# A minibinder against transaldolase

A loop methionine sits at the center of this site on transaldolase from Desulfovibrionaceae. In the starting design, a 74-residue minibinder, the first helix gathers around that methionine, while the second helix and the loop after it lie against two target tyrosines.

Target sequence: MQIFLEPMTIYEVSDALNYKLIDGVNLCSDLGDHDQSSFDETIIKIAKMINGPVFVSITGSTADEMLESARKTLKLGPNVVLKVKANLEGLKTLKTLSEQNINANMTSIENPVQAAMAVRANAKFVTISNKKTNTAECGRFELIKSTSQIFQTVDNKQHKTQIVVSGFESGLTGNNKVTEAIMAGADAISVSYDLLIRLAQNQ

Starting binder: SSSLTPEERRELSDYIRRFLKRWRRGSEDPDGPIKMSEADIEALHDVVRRIFPQFRNLPLEEFKRIYNRVKREL

All structures and binding effects here are computed estimates that only experiments could confirm. Each candidate makes one change to the template, meaning the best design so far.

## The second helix at target Tyr193

With binder Ile51 to Phe, the predicted interface is far worse than the template's. Ile51, on the second helix, rests against target Glu12, Asp15 and Tyr193, whereas the candidate cannot be placed reliably on the target. The ring may be too bulky for this space, and Ile51 stays.

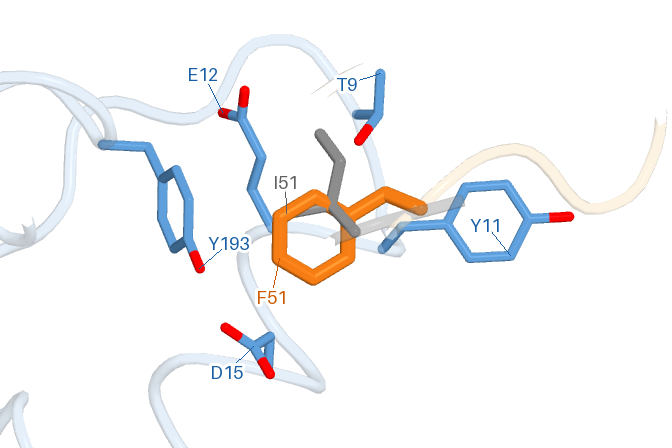
Ile51 to Phe near target Glu12, Asp15 and Tyr193, with the old side chain gray, the new one orange and target residues blue. Each close-up shows one of several predicted models, with close polar atoms joined by dashes; a bond that most other predictions lack is treated as absent in the text.

## The first helix's tip and the connecting loop

Changing binder Gly26 to Asn sends predicted binding sharply up. The glycine, at the end of the first helix, only grazes target Glu169. Asparagine lies against target Gly167 and hydrogen-bonds to the backbone of Phe168, while binder Glu28 gains a backbone hydrogen bond to target Glu169. A polar side chain probably helps fasten the helix to this loop's exposed backbone. The candidate becomes the template.

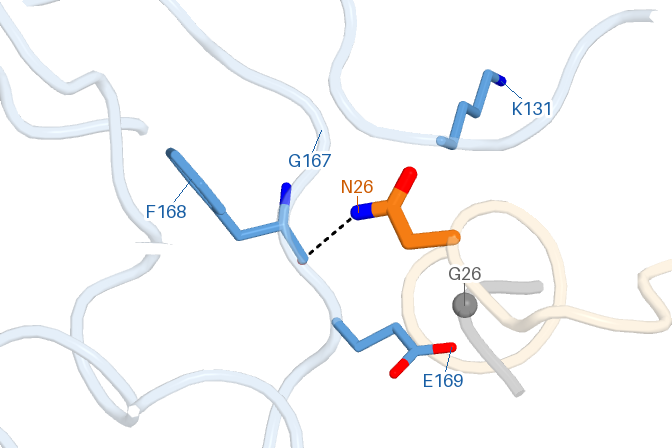
Gly26 to Asn beside target Gly167, Phe168 and Glu169.

Introducing Lys35 to Arg into the binder leaves its expected affinity about the same. Neither side chain keeps a hold on the target from this loop position, and the charge is conserved. A new backbone hydrogen bond from binder Arg25 to target Lys131 brings no evident benefit, so Lys35 remains.

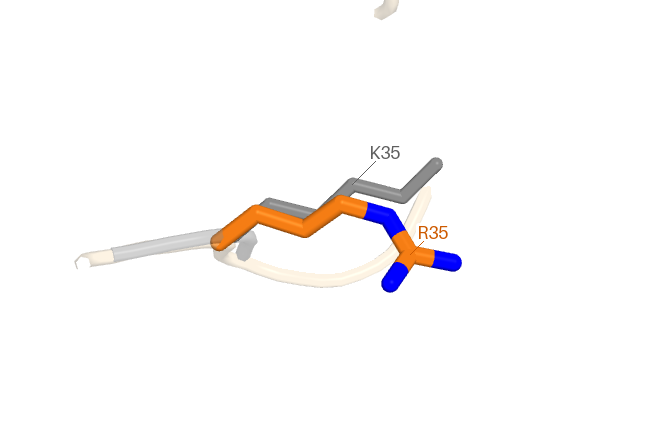
Lys35 to Arg, with no target residue near enough to draw.

## Around target Met8, Thr9 and Tyr11

The candidate carrying Ile51 to Gln is predicted to associate far less readily than the template. Isoleucine's packing against target Glu12 and Tyr193 gives way to hydrogen bonds with Thr9, Glu12 and Tyr11, and binder Asp40 loses a salt bridge to target Arg198. Together with the phenylalanine result, this suggests a need for compact nonpolar packing that added hydrogen bonds cannot replace. The change is dropped.

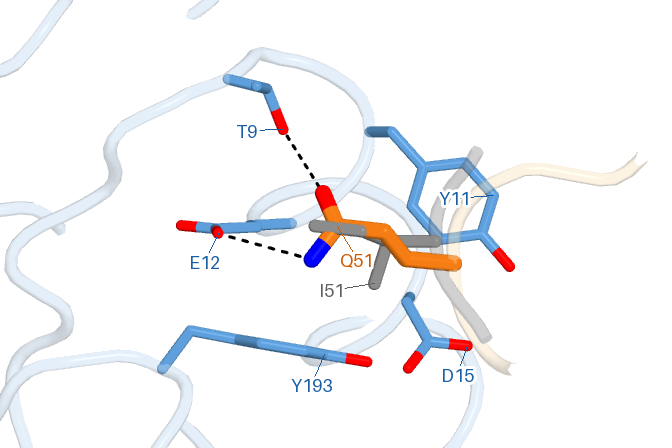
Ile51 to Gln among target Thr9, Tyr11, Glu12 and Tyr193.

Computed against the template, binder Arg18 to His is strongly negative for binding. From the first helix, arginine hydrogen-bonds to the backbones of target Met8 and Asp30 and leans on Met8 and Gly32. Histidine retains only the Gly32 contact, probably because it is too short to reach those backbone groups. Binder Arg50 also loses its bonds to target Asp15 and Tyr193. Arg18 is kept.

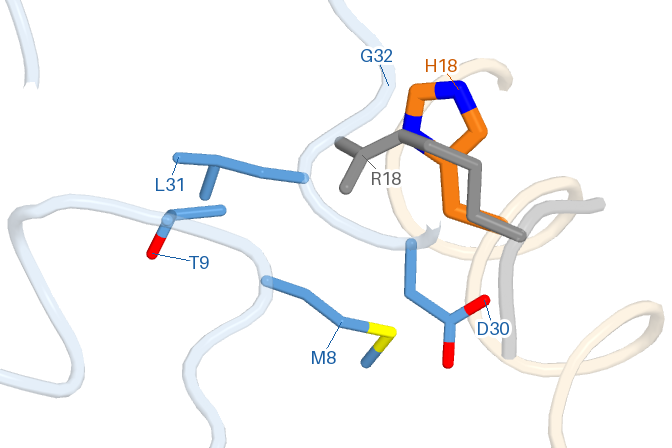
Arg18 to His near target Met8, Asp30 and Gly32.

For binder Phe52 to Ser, the modelled interface is worse than the template's. Phe52, in the loop after the second helix, covers target Thr9 and Tyr11, while serine makes no lasting contact. The small polar group seems to offer too little surface, and Phe52 stays.

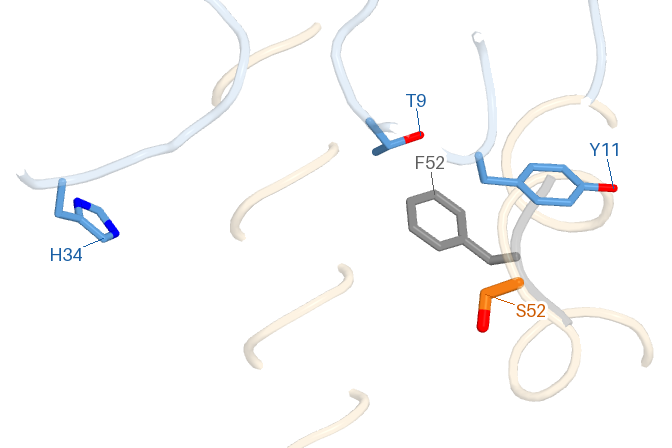
Phe52 to Ser near target Thr9, Tyr11 and His34.

With binder Arg22 to Tyr, predicted binding goes up. This first-helix arginine hydrogen-bonds to the backbone of target Glu6 and touches Met8, Asp30 and Ser192. Tyrosine hydrogen-bonds to Glu6 and nestles among Met8, Leu31 and Ser192. Binder Arg18 and Lys21 also meet target Leu31, and binder Arg25 forms a salt bridge with Glu6, although Arg18 loses its bond to target Asp30. A ring with a polar tip plausibly suits this partly nonpolar, partly acidic patch. Tyr22 joins Asn26 in the template.

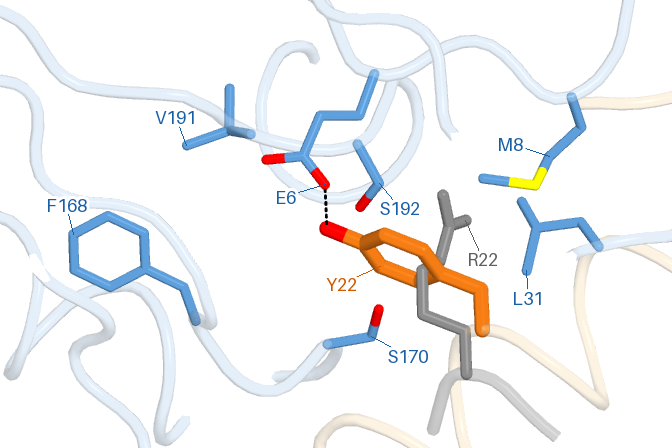
Arg22 to Tyr among target Glu6, Met8, Leu31 and Ser192.

## Charged positions along the helices

Introducing Arg50 to Phe into the binder greatly decreases its predicted affinity. On the second helix, arginine forms a salt bridge with target Asp15 and a hydrogen bond with Tyr193, neither of which a phenylalanine side chain can supply. The binder is modelled in a different pose, with Phe50 on a patch that includes target Leu67, Leu74 and Leu97. Arg50 may therefore help set the binder's position, and it is retained.

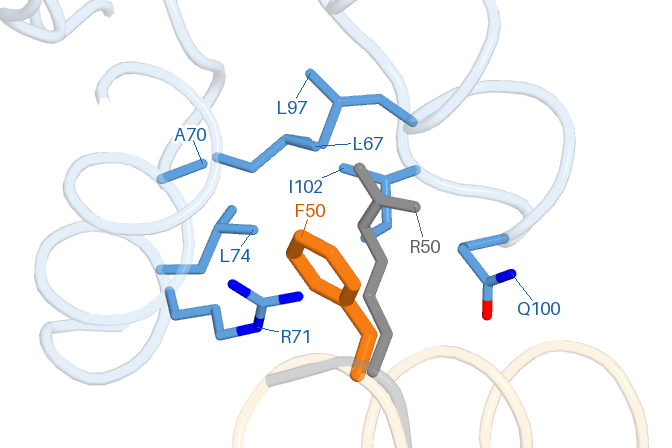
Arg50 to Phe, with the old binder laid onto the new pose, near target Leu67, Arg71, Leu74 and Leu97.

The candidate with Glu42 to Arg is expected to associate about as readily as the template. Neither residue engages the target steadily from this second-helix position, which probably explains why reversing the charge matters so little. Glu42 stays.

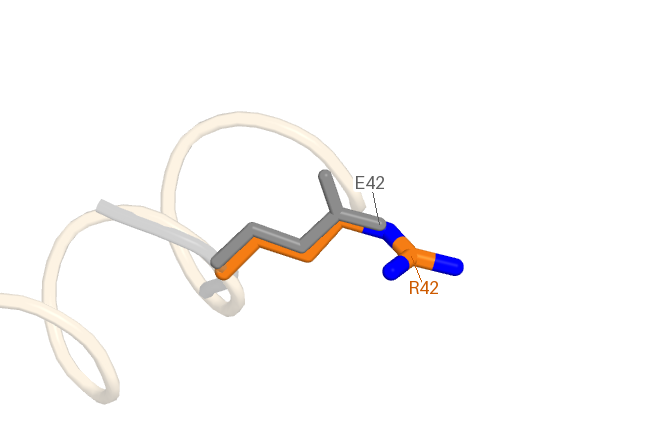
Glu42 to Arg, with no target residue within drawing range.

Binder Lys21 to Ser has a negative computed effect on binding. Lysine reaches from the first helix to target Leu31, and serine does not. Binder Tyr22 also loses touch with Leu31, and the bonds from binder Arg25 and Asn26 to target Glu6 and Phe168, respectively, disappear. Lysine's long hydrocarbon stem may support the surrounding packing, and the template keeps it.

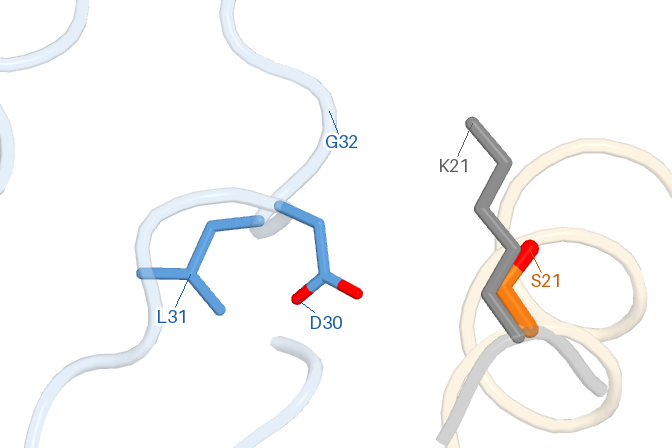
Lys21 to Ser beside target Asp30, Leu31 and Gly32.

## The target's Ser170 loop and Tyr193 helix

With binder Asp40 to His, the predicted interface is poorer than the template's. Aspartate, on the second helix, only brushes target Gly171. Histidine settles against Gly171 and Leu172, and binder Trp23 and Asn26 gain backbone hydrogen bonds to target Ser170. However, binder Lys21 and Tyr22 leave target Leu31, and the salt bridge from binder Arg25 to target Glu6 breaks. The losses apparently outweigh the gains, and Asp40 remains.

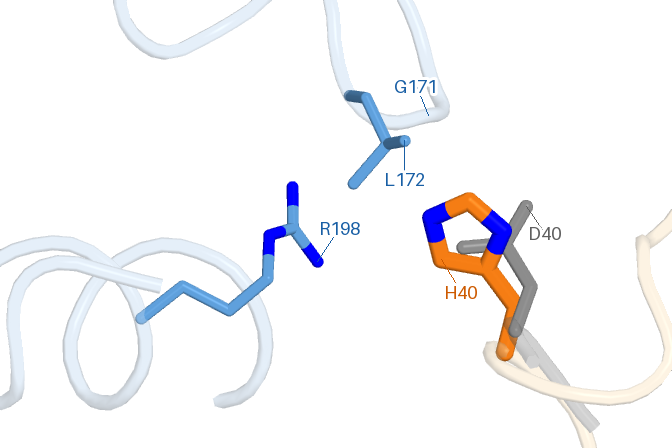
Asp40 to His near target Gly171, Leu172 and Arg198.

Changing binder Val47 to Asn raises modelled binding. Both residues sit against target Tyr193 from the second helix, so the differences lie elsewhere. Binder Trp23 and Asn26 gain backbone hydrogen bonds to target Ser170, and binder Arg50 rests against target Asp15. Meanwhile, Asn26 releases target Gly167 and Phe168, and binder Arg25 loses its salt bridge to target Glu6. The binder may seat itself a little differently, but the contacts do not clearly explain the gain. Asn47 is carried forward.

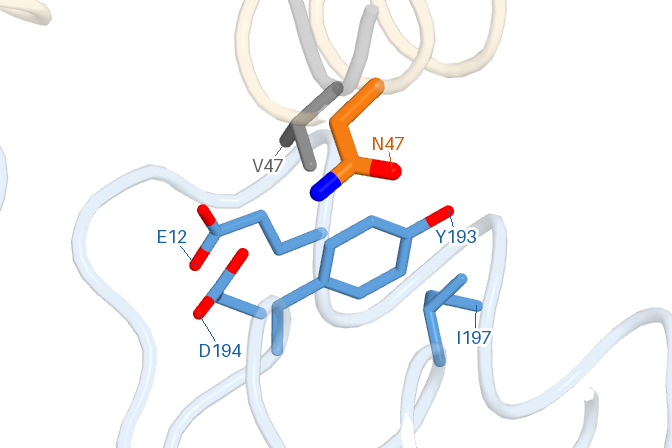
Val47 to Asn near target Tyr193, Asp194 and Ile197.

Introducing Asn26 to His into the binder leaves predicted affinity essentially unchanged. Histidine keeps the backbone-to-backbone hydrogen bond with target Ser170 and adds contact with Gly167. That bond needs no particular side chain, which may be why either polar residue serves here. The template keeps Asn26.

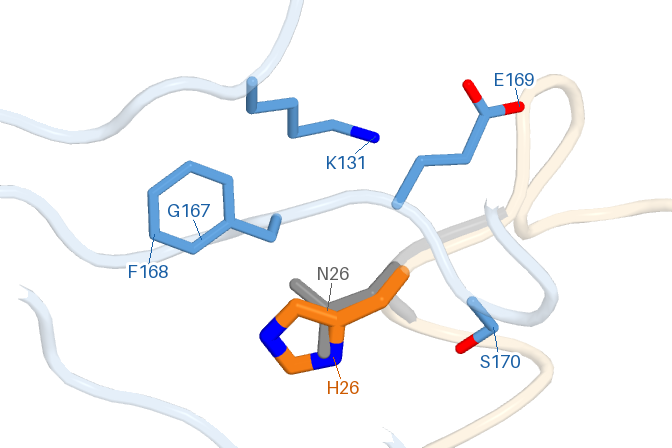
Asn26 to His beside target Gly167, Phe168 and Ser170.

## The binder loop over target Tyr11

The candidate with Pro53 to Leu is predicted to associate far less readily than the template. Proline lies against target Tyr11, while the leucine version yields no trustworthy bound arrangement. There are thus no new contacts to explain the drop, and Pro53 stays.

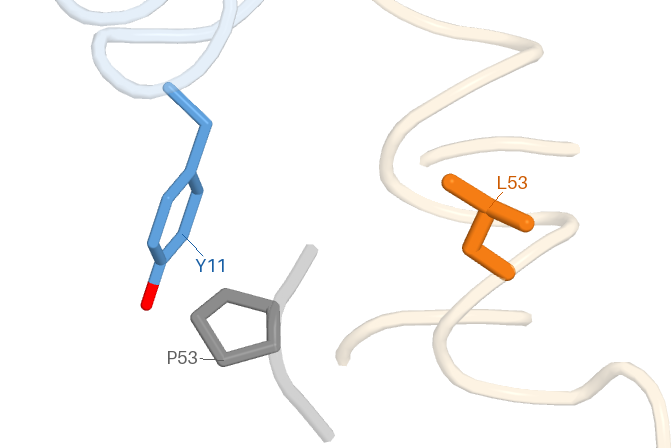
Pro53 to Leu, laid onto the earlier design's pose, beside target Tyr11.

Against the template, binder Phe52 to His is computed to be strongly negative for binding. Histidine still touches target Tyr11 but replaces packing on Thr9 with a hydrogen bond. Despite some new contacts along the first helix, binder Tyr15 loses its packing against target Glu12, and both backbone bonds to target Ser170 vanish. As with serine, a polar group seems ill suited here, even in a ring. The change is discarded.

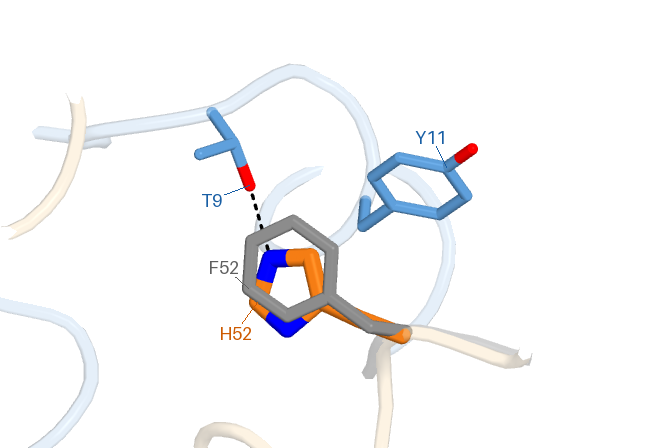
Phe52 to His beside target Thr9 and Tyr11.

For binder Pro53 to Phe, the modelled interface is about equal to the template's, although phenylalanine gives up proline's steady contact with target Tyr11. Neither that contact nor proline's rigidity appears essential, leaving the leucine result unexplained. Pro53 is retained.

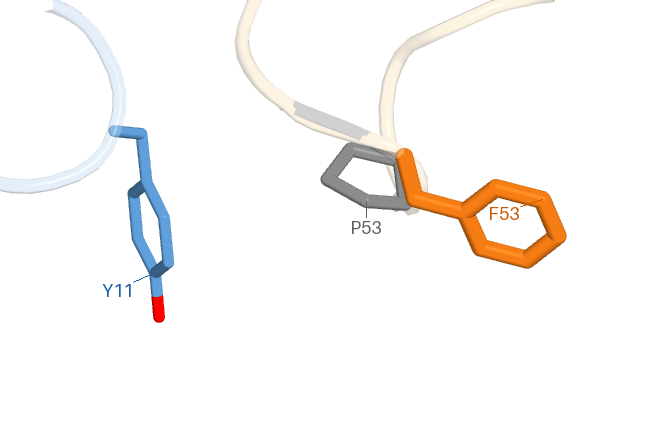
Pro53 to Phe near target Tyr11.

With binder Phe52 to Met, predicted binding stays roughly where it is. Methionine covers target Thr9 and Tyr11 as phenylalanine does. Set beside serine and histidine, this suggests that nonpolar bulk matters more than aromaticity. The template keeps Phe52.

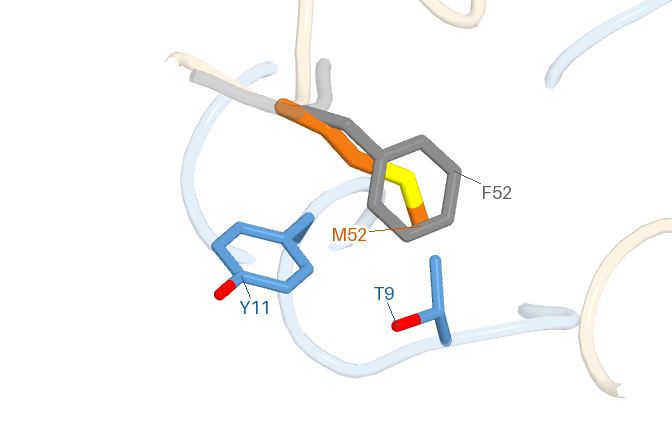
Phe52 to Met beside target Thr9 and Tyr11.

Introducing Gln54 to Phe into the binder makes little difference to expected affinity. Glutamine only skims target Tyr11, and phenylalanine finds no stable contact, so this loop position probably lies at the edge of the interface. Gln54 remains.

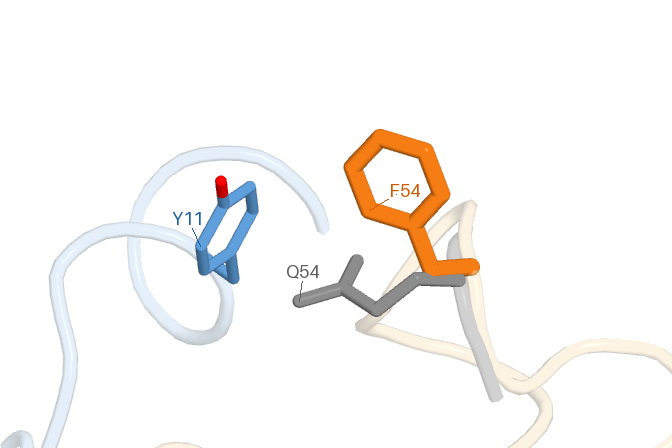
Gln54 to Phe near target Tyr11.

## The whole interface

The best design carries Gly26 to Asn, Arg22 to Tyr and Val47 to Asn. It is predicted to bind far better than the starting binder, and its interface is modelled with confidence.

Final binder: SSSLTPEERRELSDYIRRFLKYWRRNSEDPDGPIKMSEADIEALHDNVRRIFPQFRNLPLEEFKRIYNRVKREL

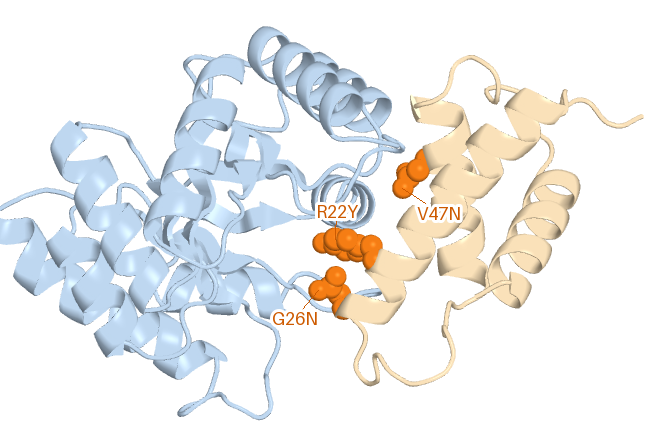
The final complex, with the target pale blue, the binder pale orange and side chains that differ from the start as orange spheres.

On the binder's first helix, the predictions favor enclosing target Met8, with a long hydrogen-bond donor at Arg18 and a polar-tipped ring at Tyr22 that reaches target Glu6. Binder Tyr15 and Phe19 complete that enclosure, though neither is varied. Position 21 does better with long lysine than with serine. Position 26, facing the target's Ser170 loop, favors asparagine over glycine, with histidine a comparable substitute.

Along the second helix and the following loop, the predictions favor Asn47 against target Tyr193, positively charged Arg50 beside target Asp15, compact nonpolar Ile51, and phenylalanine or methionine at position 52 over target Thr9 and Tyr11. The changes tried at binder positions 35, 42 and 54 offer no gain. The models argue against shortening Arg18 or Lys21, histidine at 40, phenylalanine at 50 or 51, leucine at 53, and polar side chains at 51 or 52, even when these add hydrogen bonds.